Designing a helical minibinder against an Austropuccinia psidii protein

A tyrosine at the end of a target helix marked one edge of the binding site on the retrotransposon gag domain-containing protein of Austropuccinia psidii MF-1. Hydrophobic residues surrounded it, while acidic residues clustered at the helix's other end and in the preceding loop. All structures and binding effects described here were computed, not observed in experiments.

Target sequence: MDIQNESLSSEKEALKQLPEPSSWPKFSRTGEYDHMELIDYIYGLFIYVPSISDYWITARLNKAFKGHASIWYTKMKQIHGRRNWPWWKSEIIKEDSKGTWI

Starting binder, 91 residues: NEIIRELFRLLREIIRIAREFKRAADRAPRGSRENRKYRRFKELLKRQAAYFMRRLRRIRRRPPGPANLAAAERLRQRMLNRIDFYRRVLQ

Computed backbone of the complex, before any changes:
């Protein structure tokens, strides 16, 4: 009801084109899904629906992690709060360079 | 083996789709939003192909067995899901 009763906007129509966040590929420490693949997947979402807000993606970014990477994500969000995608991209790259995902 | 050949076939399909994005970009006006979108997707697909190639090479190097077959099947599903997504973008 609340979603249907919010005013329809071009952003809401554009968001219907995206894959459901629950279906997003989930990054973990296994190495089967590379951290740069994750970064490129998120970038593809921004390219596909250019009207989408950065916050819409980053507010749902927990859906892109599982396992130990999800633990890392949760800790980072607790420490640093709300951050935009460029910040998260930078932090993902830094964490991978440490080799701590394993 | 059969799954390895299928993975290479799908990889070639991804590369073919990247060429379709290049052609779509070339047909769009230079400097346009459409040109930039299609060029960015072409670059994405090229990087995605490199990611998949690394996984495929790892699978090919490993001894045959149930775990390796399962990894190959997971990779196949990821390739198919990405091909489907990128083709929708082209439409």
């Amino acid at each position: 009801m609340d979603i249907q009763n919010e005013s329809l906007s071009s952003e809401k129509e554009a968001l219907k084109q995206l894959p459901e966040p629950s279906s997003w590929p989930k990054f973990s420490r296994t190495g089967e899904y590379d951290h740069m693949e994750l970064i490129d997947y998120i970038y593809g979402l921004f390219i596909y629906v250019p009207s989408i807000s950065d916050y819409w993606i980053t507010a749902r970014l927990n859906k892109a992690f599982k396992g130990h990477a999800s633990i890392w994500y949760t800790k980072m969000k607790q420490i640093h709060g709300r951050r935009n995608w460029p910040w998260w991209k930078s932090e993902i790259i830094k964490e991978d360079s440490k080799g701590t995902w394993i | 083996n059969e799954i390895i050949r299928e993975l290479f076939r799908l990889l070639r399909e991804i590369i073919r789709i990247a060429r379709e994005f290049k052609r779509a970009a070339d047909r769009a006006p230079r400097g346009s939003r459409e040109n930039r979108k299609y060029r960015r997707f072409k670059e994405l697909l090229k990087r995605q192909a490199a990611y998949f190639m690394r996984r495929l090479r790892r699978i090919r190097r490993r001894p045959p067995g149930p775990a390796n077959l399962a990894a190959a099947e997971r990779l196949r599903q990821r390739m198919l899901n990405r091909i489907d997504f990128y083709r929708r973008v082209l439409q």

The binder met the site with its second and third helices. Its F41, F85 and V89 lay against that tyrosine, target Y48, while several arginines faced target E32, D34, E37 and D40. Each variant was made from, and compared with, the best design so far, called the reference.

(1) Carrying R82N, the binder was predicted to be greatly impaired relative to the reference, here the starting design. The arginine in helix 3 had only grazed target P25, Y33 and Y41, yet with the shorter, neutral asparagine no reliable complex emerged. Such light contacts did not explain so large a loss.

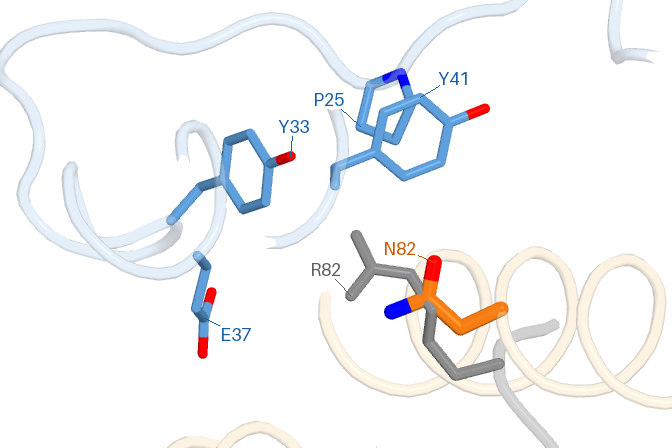
R82N near target P25, Y33, E37 and Y41, with the old side chain gray, the new one orange and target residues blue. These views use one predicted model apiece and draw its polar contacts as dashes; only those that persist from model to model count as bonds in the text.

(2) With R55K in place, the binder was predicted to outbind the reference. In helix 2, the arginine had hydrogen-bonded to the backbone of target G31 and E32. Lysine still rested against E32 but formed salt bridges with target D34 and E37, while binder R78 lost its bridge to E37. The compact ammonium group probably fitted better between the two carboxylates. This variant became the reference.

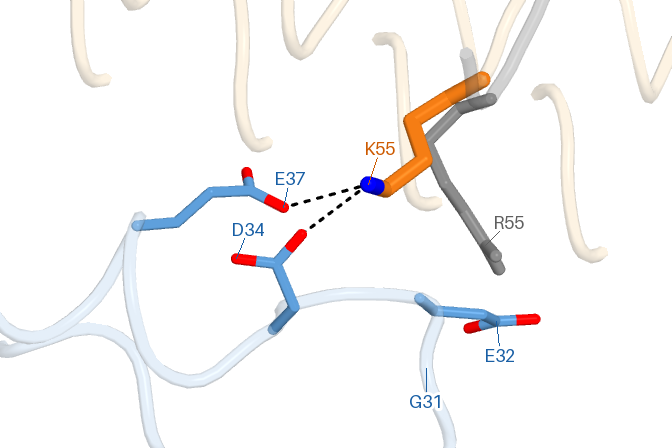
R55K with target G31, E32, D34 and E37.

(3) The computed effect of F41M, F52N, R82I and R88A was to reduce binding sharply, leaving no dependable pose. Binder F41 had covered target I47 and Y48, and R82 had leaned on target Y41, whereas F52 and R88 were peripheral. Flexible methionine may have replaced the flat ring poorly, but the four mutations could not be judged separately.

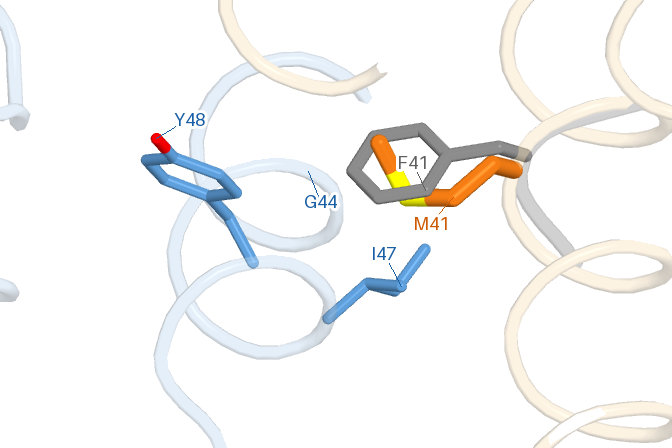
F41M laid onto the earlier pose, beside target G44, I47 and Y48.

(4) Bearing R58H, R78L, R82Y and F85T, the binder was much weaker than the reference in the model and could not be placed with confidence. Binder R58 had hardly met the target, but R78 had bonded to the backbone of target E32, R82 had touched Y41, and F85 had spanned P19 and Y48. Threonine could cover little of that last surface, one of several possible causes.

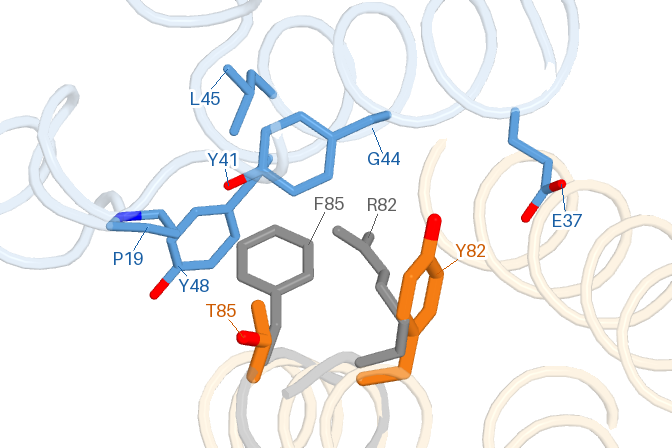
F85T and R82Y laid onto the earlier pose, among target P19, E37, Y41, G44, L45 and Y48.

(5) With V89K, the binder was expected to underperform the reference by a wide margin. Valine, near the end of helix 3, had packed against target Y48, and lysine gave no credible complex. A long, charged side chain probably suited this hydrophobic edge poorly.

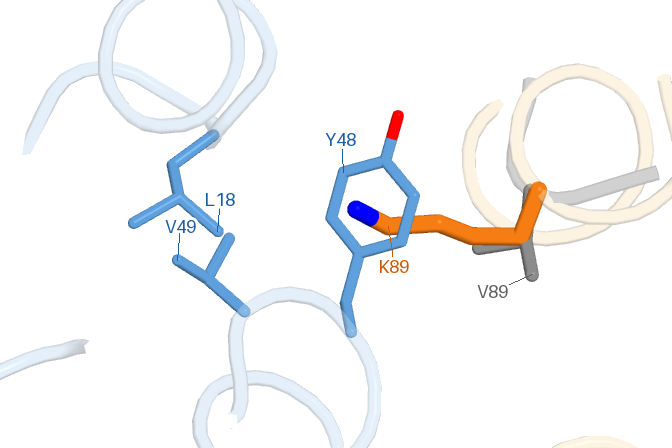
V89K laid onto the earlier pose, near target L18, Y48 and V49.

(6) What F8Y did to predicted binding was essentially nothing. Neither ring at this helix 1 position made lasting contact with the target, so the added hydroxyl had no partner there. The mutation was not retained.

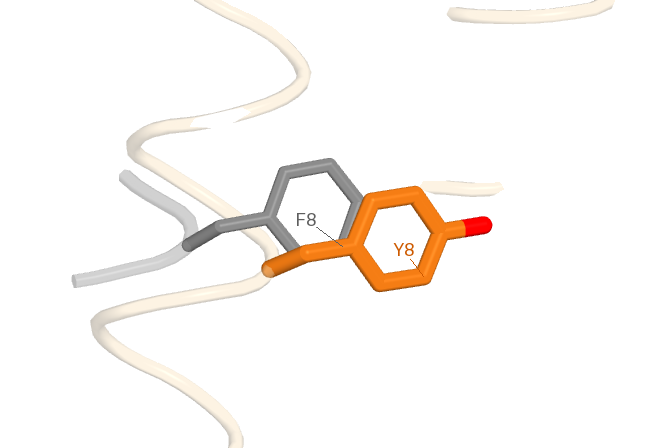
F8Y, with no target residue close enough to draw.

(7) Carrying L44I, R47N, F52Y and R74P, the binder was severely impaired in modelled binding and had no trustworthy pose. Binder L44 had rested on target D40, and F52 had brushed E37. The two arginines had formed salt bridges, R47 with target D40 and R74 with E32. Neutral replacements could keep neither bridge, and proline may also have distorted helix 3.

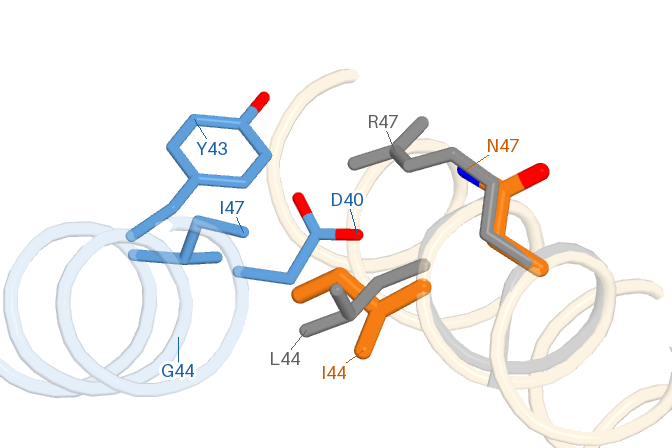
L44I and R47N laid onto the earlier pose, facing target D40, Y43, G44 and I47.

(8) With R40I alone, the binder was predicted to fall far short of the reference. The helix 2 arginine had packed against target I47, and the variant found no convincing placement. Isoleucine would ordinarily suit such a nonpolar neighbor, so the contacts did not account for the result.

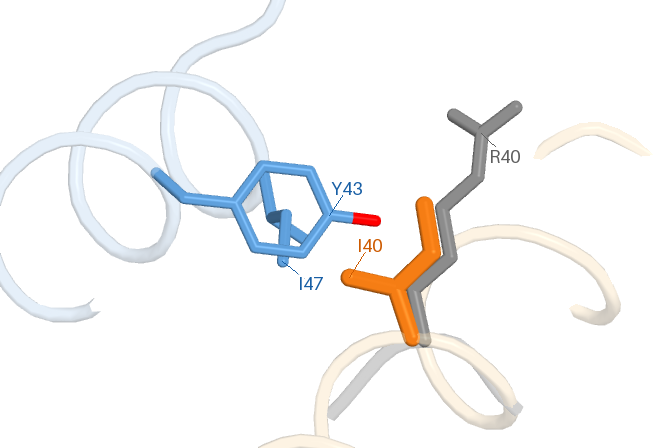
R40I laid onto the earlier pose, beside target Y43 and I47.

(9) Together, E13I, Y51R, A71R and R82F left computed binding about the same. At binder position 51, arginine kept tyrosine's packing on target M36 and E37 and turned a hydrogen bond with D40 into a salt bridge. Binder R71 settled against target E32, but F82 lost the contact with Y41, and position 13 stayed clear of the target. Elsewhere, binder L44 reached target Y43 and R78 regained its bridge to E37. Gains and losses may have cancelled, and arginine was evidently not indispensable at 82. The reference stood.

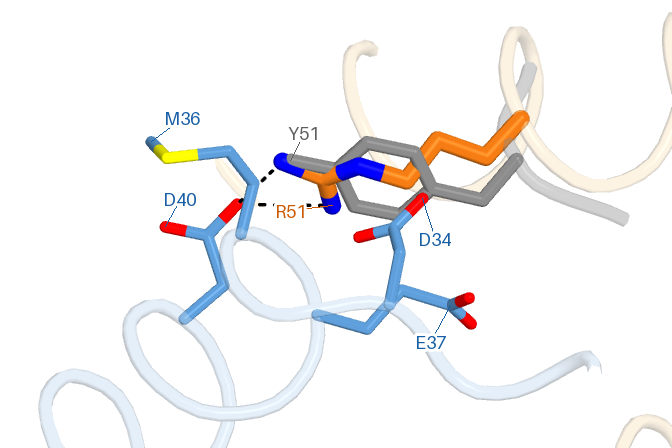
Y51R with target D34, M36, E37 and D40.

(10) Bearing R40I, F41N, R74Y and R78W, the binder was predicted to be far weaker, without a reliable pose. Binder R40 and F41 had covered target I47, with F41 also on Y48, while R74 and R78 had held the loop at target E32. The variant put a polar amide against a hydrophobic patch and removed two positive charges from the acidic end. However, R40I alone had already caused a comparable loss.

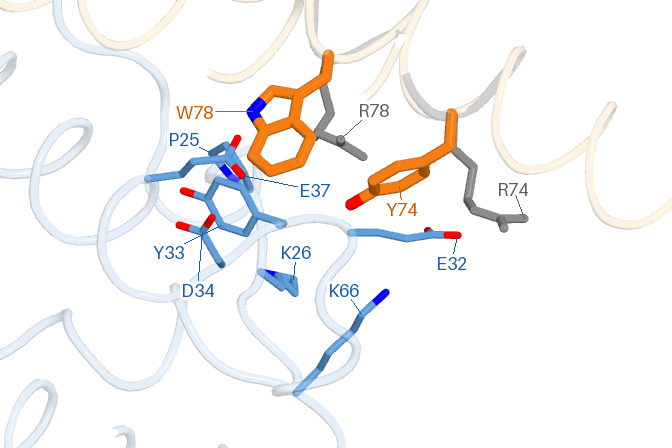
R78W and R74Y laid onto the earlier pose, near target P25, K26, E32, Y33, D34, E37 and K66.

(11) With R40A, L44Y, Q48L and F85H in place, the binder underperformed the reference badly in the model, and its position was uncertain. Binder R40 had met target I47, L44 had met D40, Q48 had skimmed E37 and D40, and F85 had covered P19 and Y48. Tyrosine might have crowded the target helix, and histidine offered a smaller, more polar ring, but neither effect was isolated.

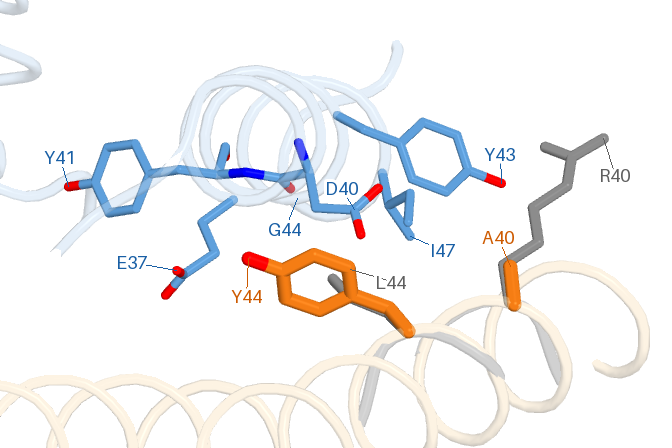
L44Y and R40A laid onto the earlier pose, along target E37, D40, Y41, Y43, G44 and I47.

(12) Y51F, K55L, R74I and R82F greatly reduced predicted binding. The binder adopted a different pose. Binder positions 55 and 74, formerly paired with the acidic cluster, now both lay against target I47, with L55 also on G44 and Y48 and I74 on Y43. Binder F51 packed on target D40 and Y41 without tyrosine's hydrogen bond, and F82 scarcely made contact. The lost polar interactions had probably helped fix the binder's orientation.

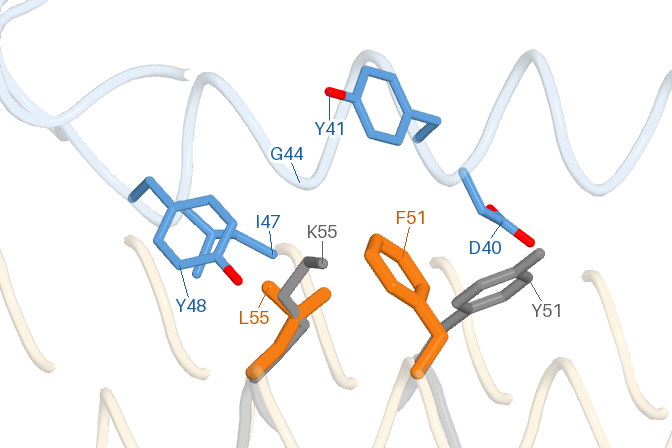
Y51F and K55L, with the old binder laid onto the new pose, near target D40, Y41, G44, I47 and Y48.

(13) Carrying Q48K, R54Y, A71K and R88H, the binder was heavily impaired in computed binding and yielded no dependable complex. All four original residues had made only glancing contacts: Q48 with target E37 and D40, R54 with D34, A71 with E32, and R88 with Q17, P19 and Y48. These did not explain the loss, although adding lysines near the acids had clearly not sufficed.

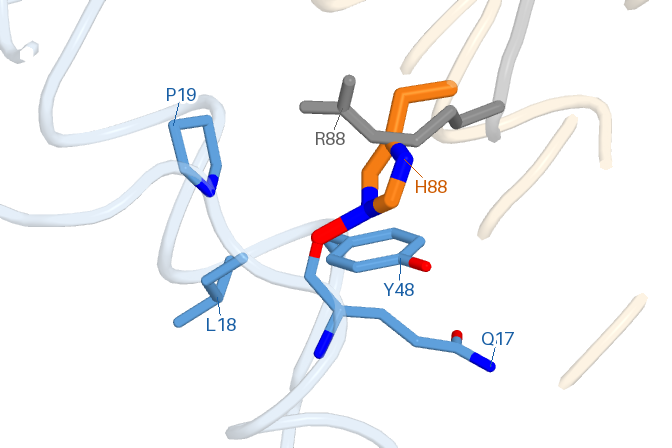
R88H with target Q17, L18, P19 and Y48.

(14) With K37D, R47S, F52K and R82I, the binder was expected to trail the reference by far, and no pose was convincing. Serine could not maintain binder R47's salt bridge to target D40, and R82's packing on target Y41 was also at stake. Binder K37 and F52 had only brushed target I47 and E37, respectively. The lost bridge was a plausible but unproven cause.

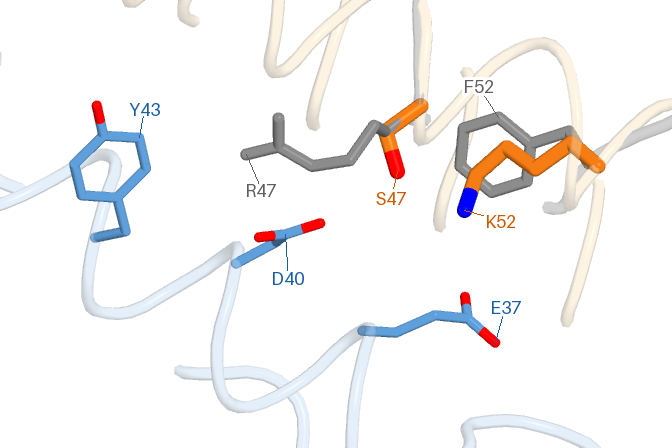
R47S and F52K laid onto the earlier pose, facing target E37, D40 and Y43.

(15) What Y51R, N68L, D84A and V89P did to predicted binding was improve it. Binder R51 bridged both target D34 and D40 and bonded to the M36 backbone, where tyrosine had offered packing and a hydrogen bond to D40. Proline kept valine's contact with target Y48, and positions 68 and 84 had no steady partners. Binder L44 gained target Y43, and Q48 bonded to E37 as K55 lost its bridge there. Arginine's charge plausibly helped, though Y51R had also appeared in the neutral variant 9. All four mutations entered the reference.

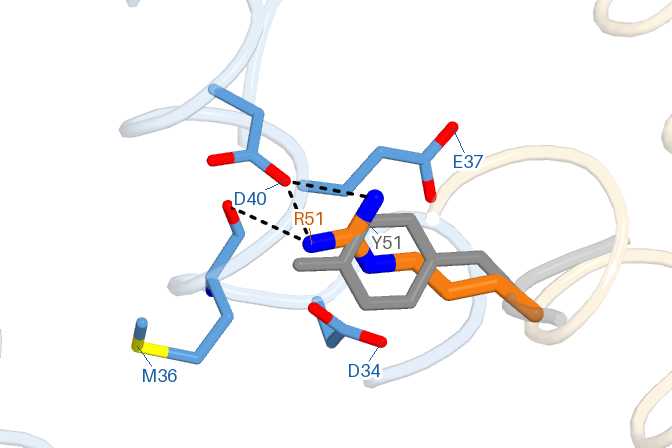
Y51R among target D34, M36, E37 and D40.

(16) Bearing A71R, the binder was essentially unchanged in modelled binding. Alanine in helix 3 had made no lasting contact, whereas arginine formed a salt bridge with target E32. Binder K55 lost its packing on that same glutamate, so one interaction may simply have replaced another. The mutation was not kept.

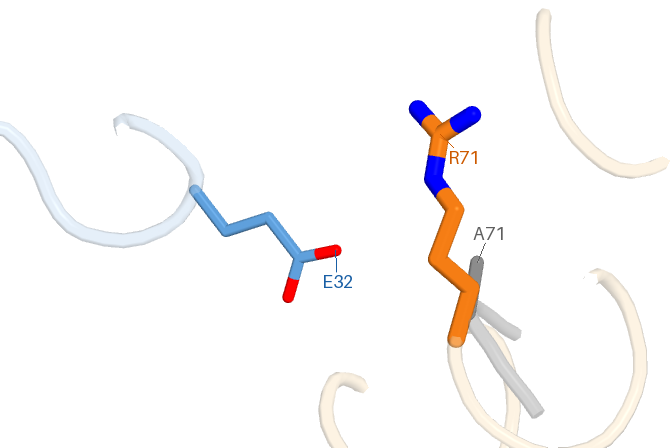
A71R with target E32.

(17) With R40I, M53L, R78I and P89V in place, the binder was predicted to outbind the reference. Binder I40 covered target Y43 as well as I47. Binder I78 packed on target E32 and Y33, giving up arginine's backbone hydrogen bond and bridge to E37. The restored V89 stayed on target Y48, and position 53 remained outside the interface. Elsewhere, binder F41 reached target G44, N81 bonded to the S23 backbone, and K55 regained its bridge to E37 as R82 lost one. Broader nonpolar packing may have helped, but R40I had been harmful alone in variant 8, so its effect apparently depended on its surroundings. This variant became the reference.

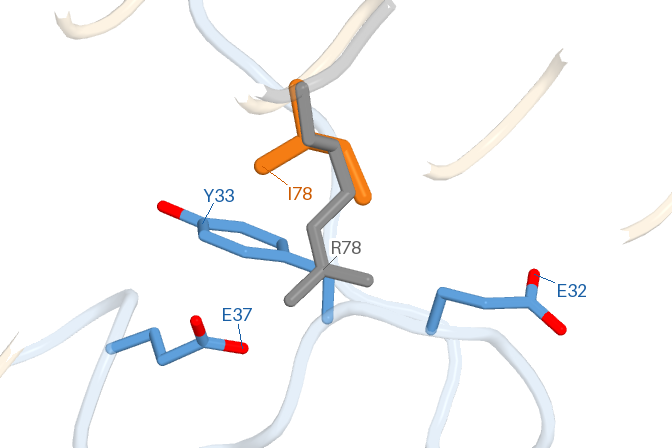
R78I with target E32, Y33 and E37.

(18) R36H, R51E, K55L and F85L sharply lowered computed binding and left no reliable pose. Binder R36 had only grazed target I47, but R51 and K55 had formed salt bridges with target D40 and E37, and F85 had lain across P19, Y41, G44, L45 and Y48. Glutamate probably repelled the acidic cluster, while the leucines removed a charge and a broad ring. Their separate contributions were unknown.

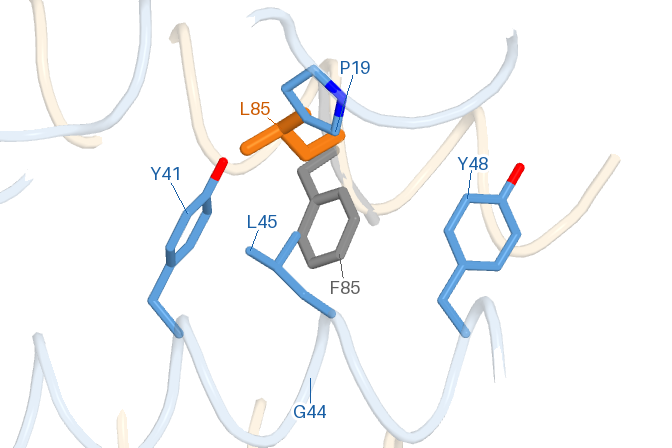
F85L laid onto the earlier pose, among target P19, Y41, G44, L45 and Y48.

The best design overall was variant 17, which carried R40I, Y51R, M53L, R55K, N68L, R78I and D84A. Its modelled interface was confident, and its predicted binding was far better than that of the starting design.

Final sequence: NEIIRELFRLLREIIRIAREFKRAADRAPRGSRENRKYRIFKELLKRQAARFLRKLRRIRRRPPGPALLAAAERLRQIMLNRIAFYRRVLQ

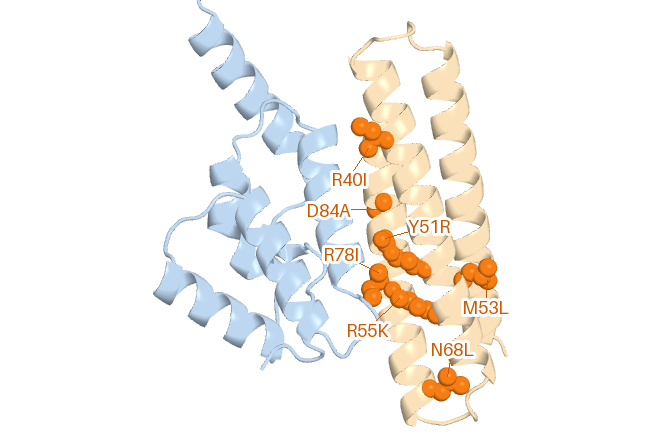
The final complex, with the target pale blue, the binder pale orange and side chains differing from the start as orange spheres.

The predictions favored a binder that served both halves of the site. Against target E32, D34, E37 and D40, they favored positive side chains at binder positions 47, 51, 55 and 74, supported by a hydrogen bond from Q48. Lysine at 55 was the only improvement traced to a single mutation, and an extra arginine at 71 added nothing evident.

Against target P19, Y43, I47 and Y48, they favored phenylalanine at binder positions 41 and 85, leucine at 44, and a compact nonpolar residue at 89. Isoleucine at 40 and 78 was favored only in combination with other mutations. Arginine at 82, against target Y33 and Y41, was the safest choice, although phenylalanine was tolerated in one variant.

The clearest mutations to avoid were V89K and R82N. The predictions also disfavored variants that stripped or reversed several charges facing the acidic cluster or gave up either interface phenylalanine, though these changes were never tested singly.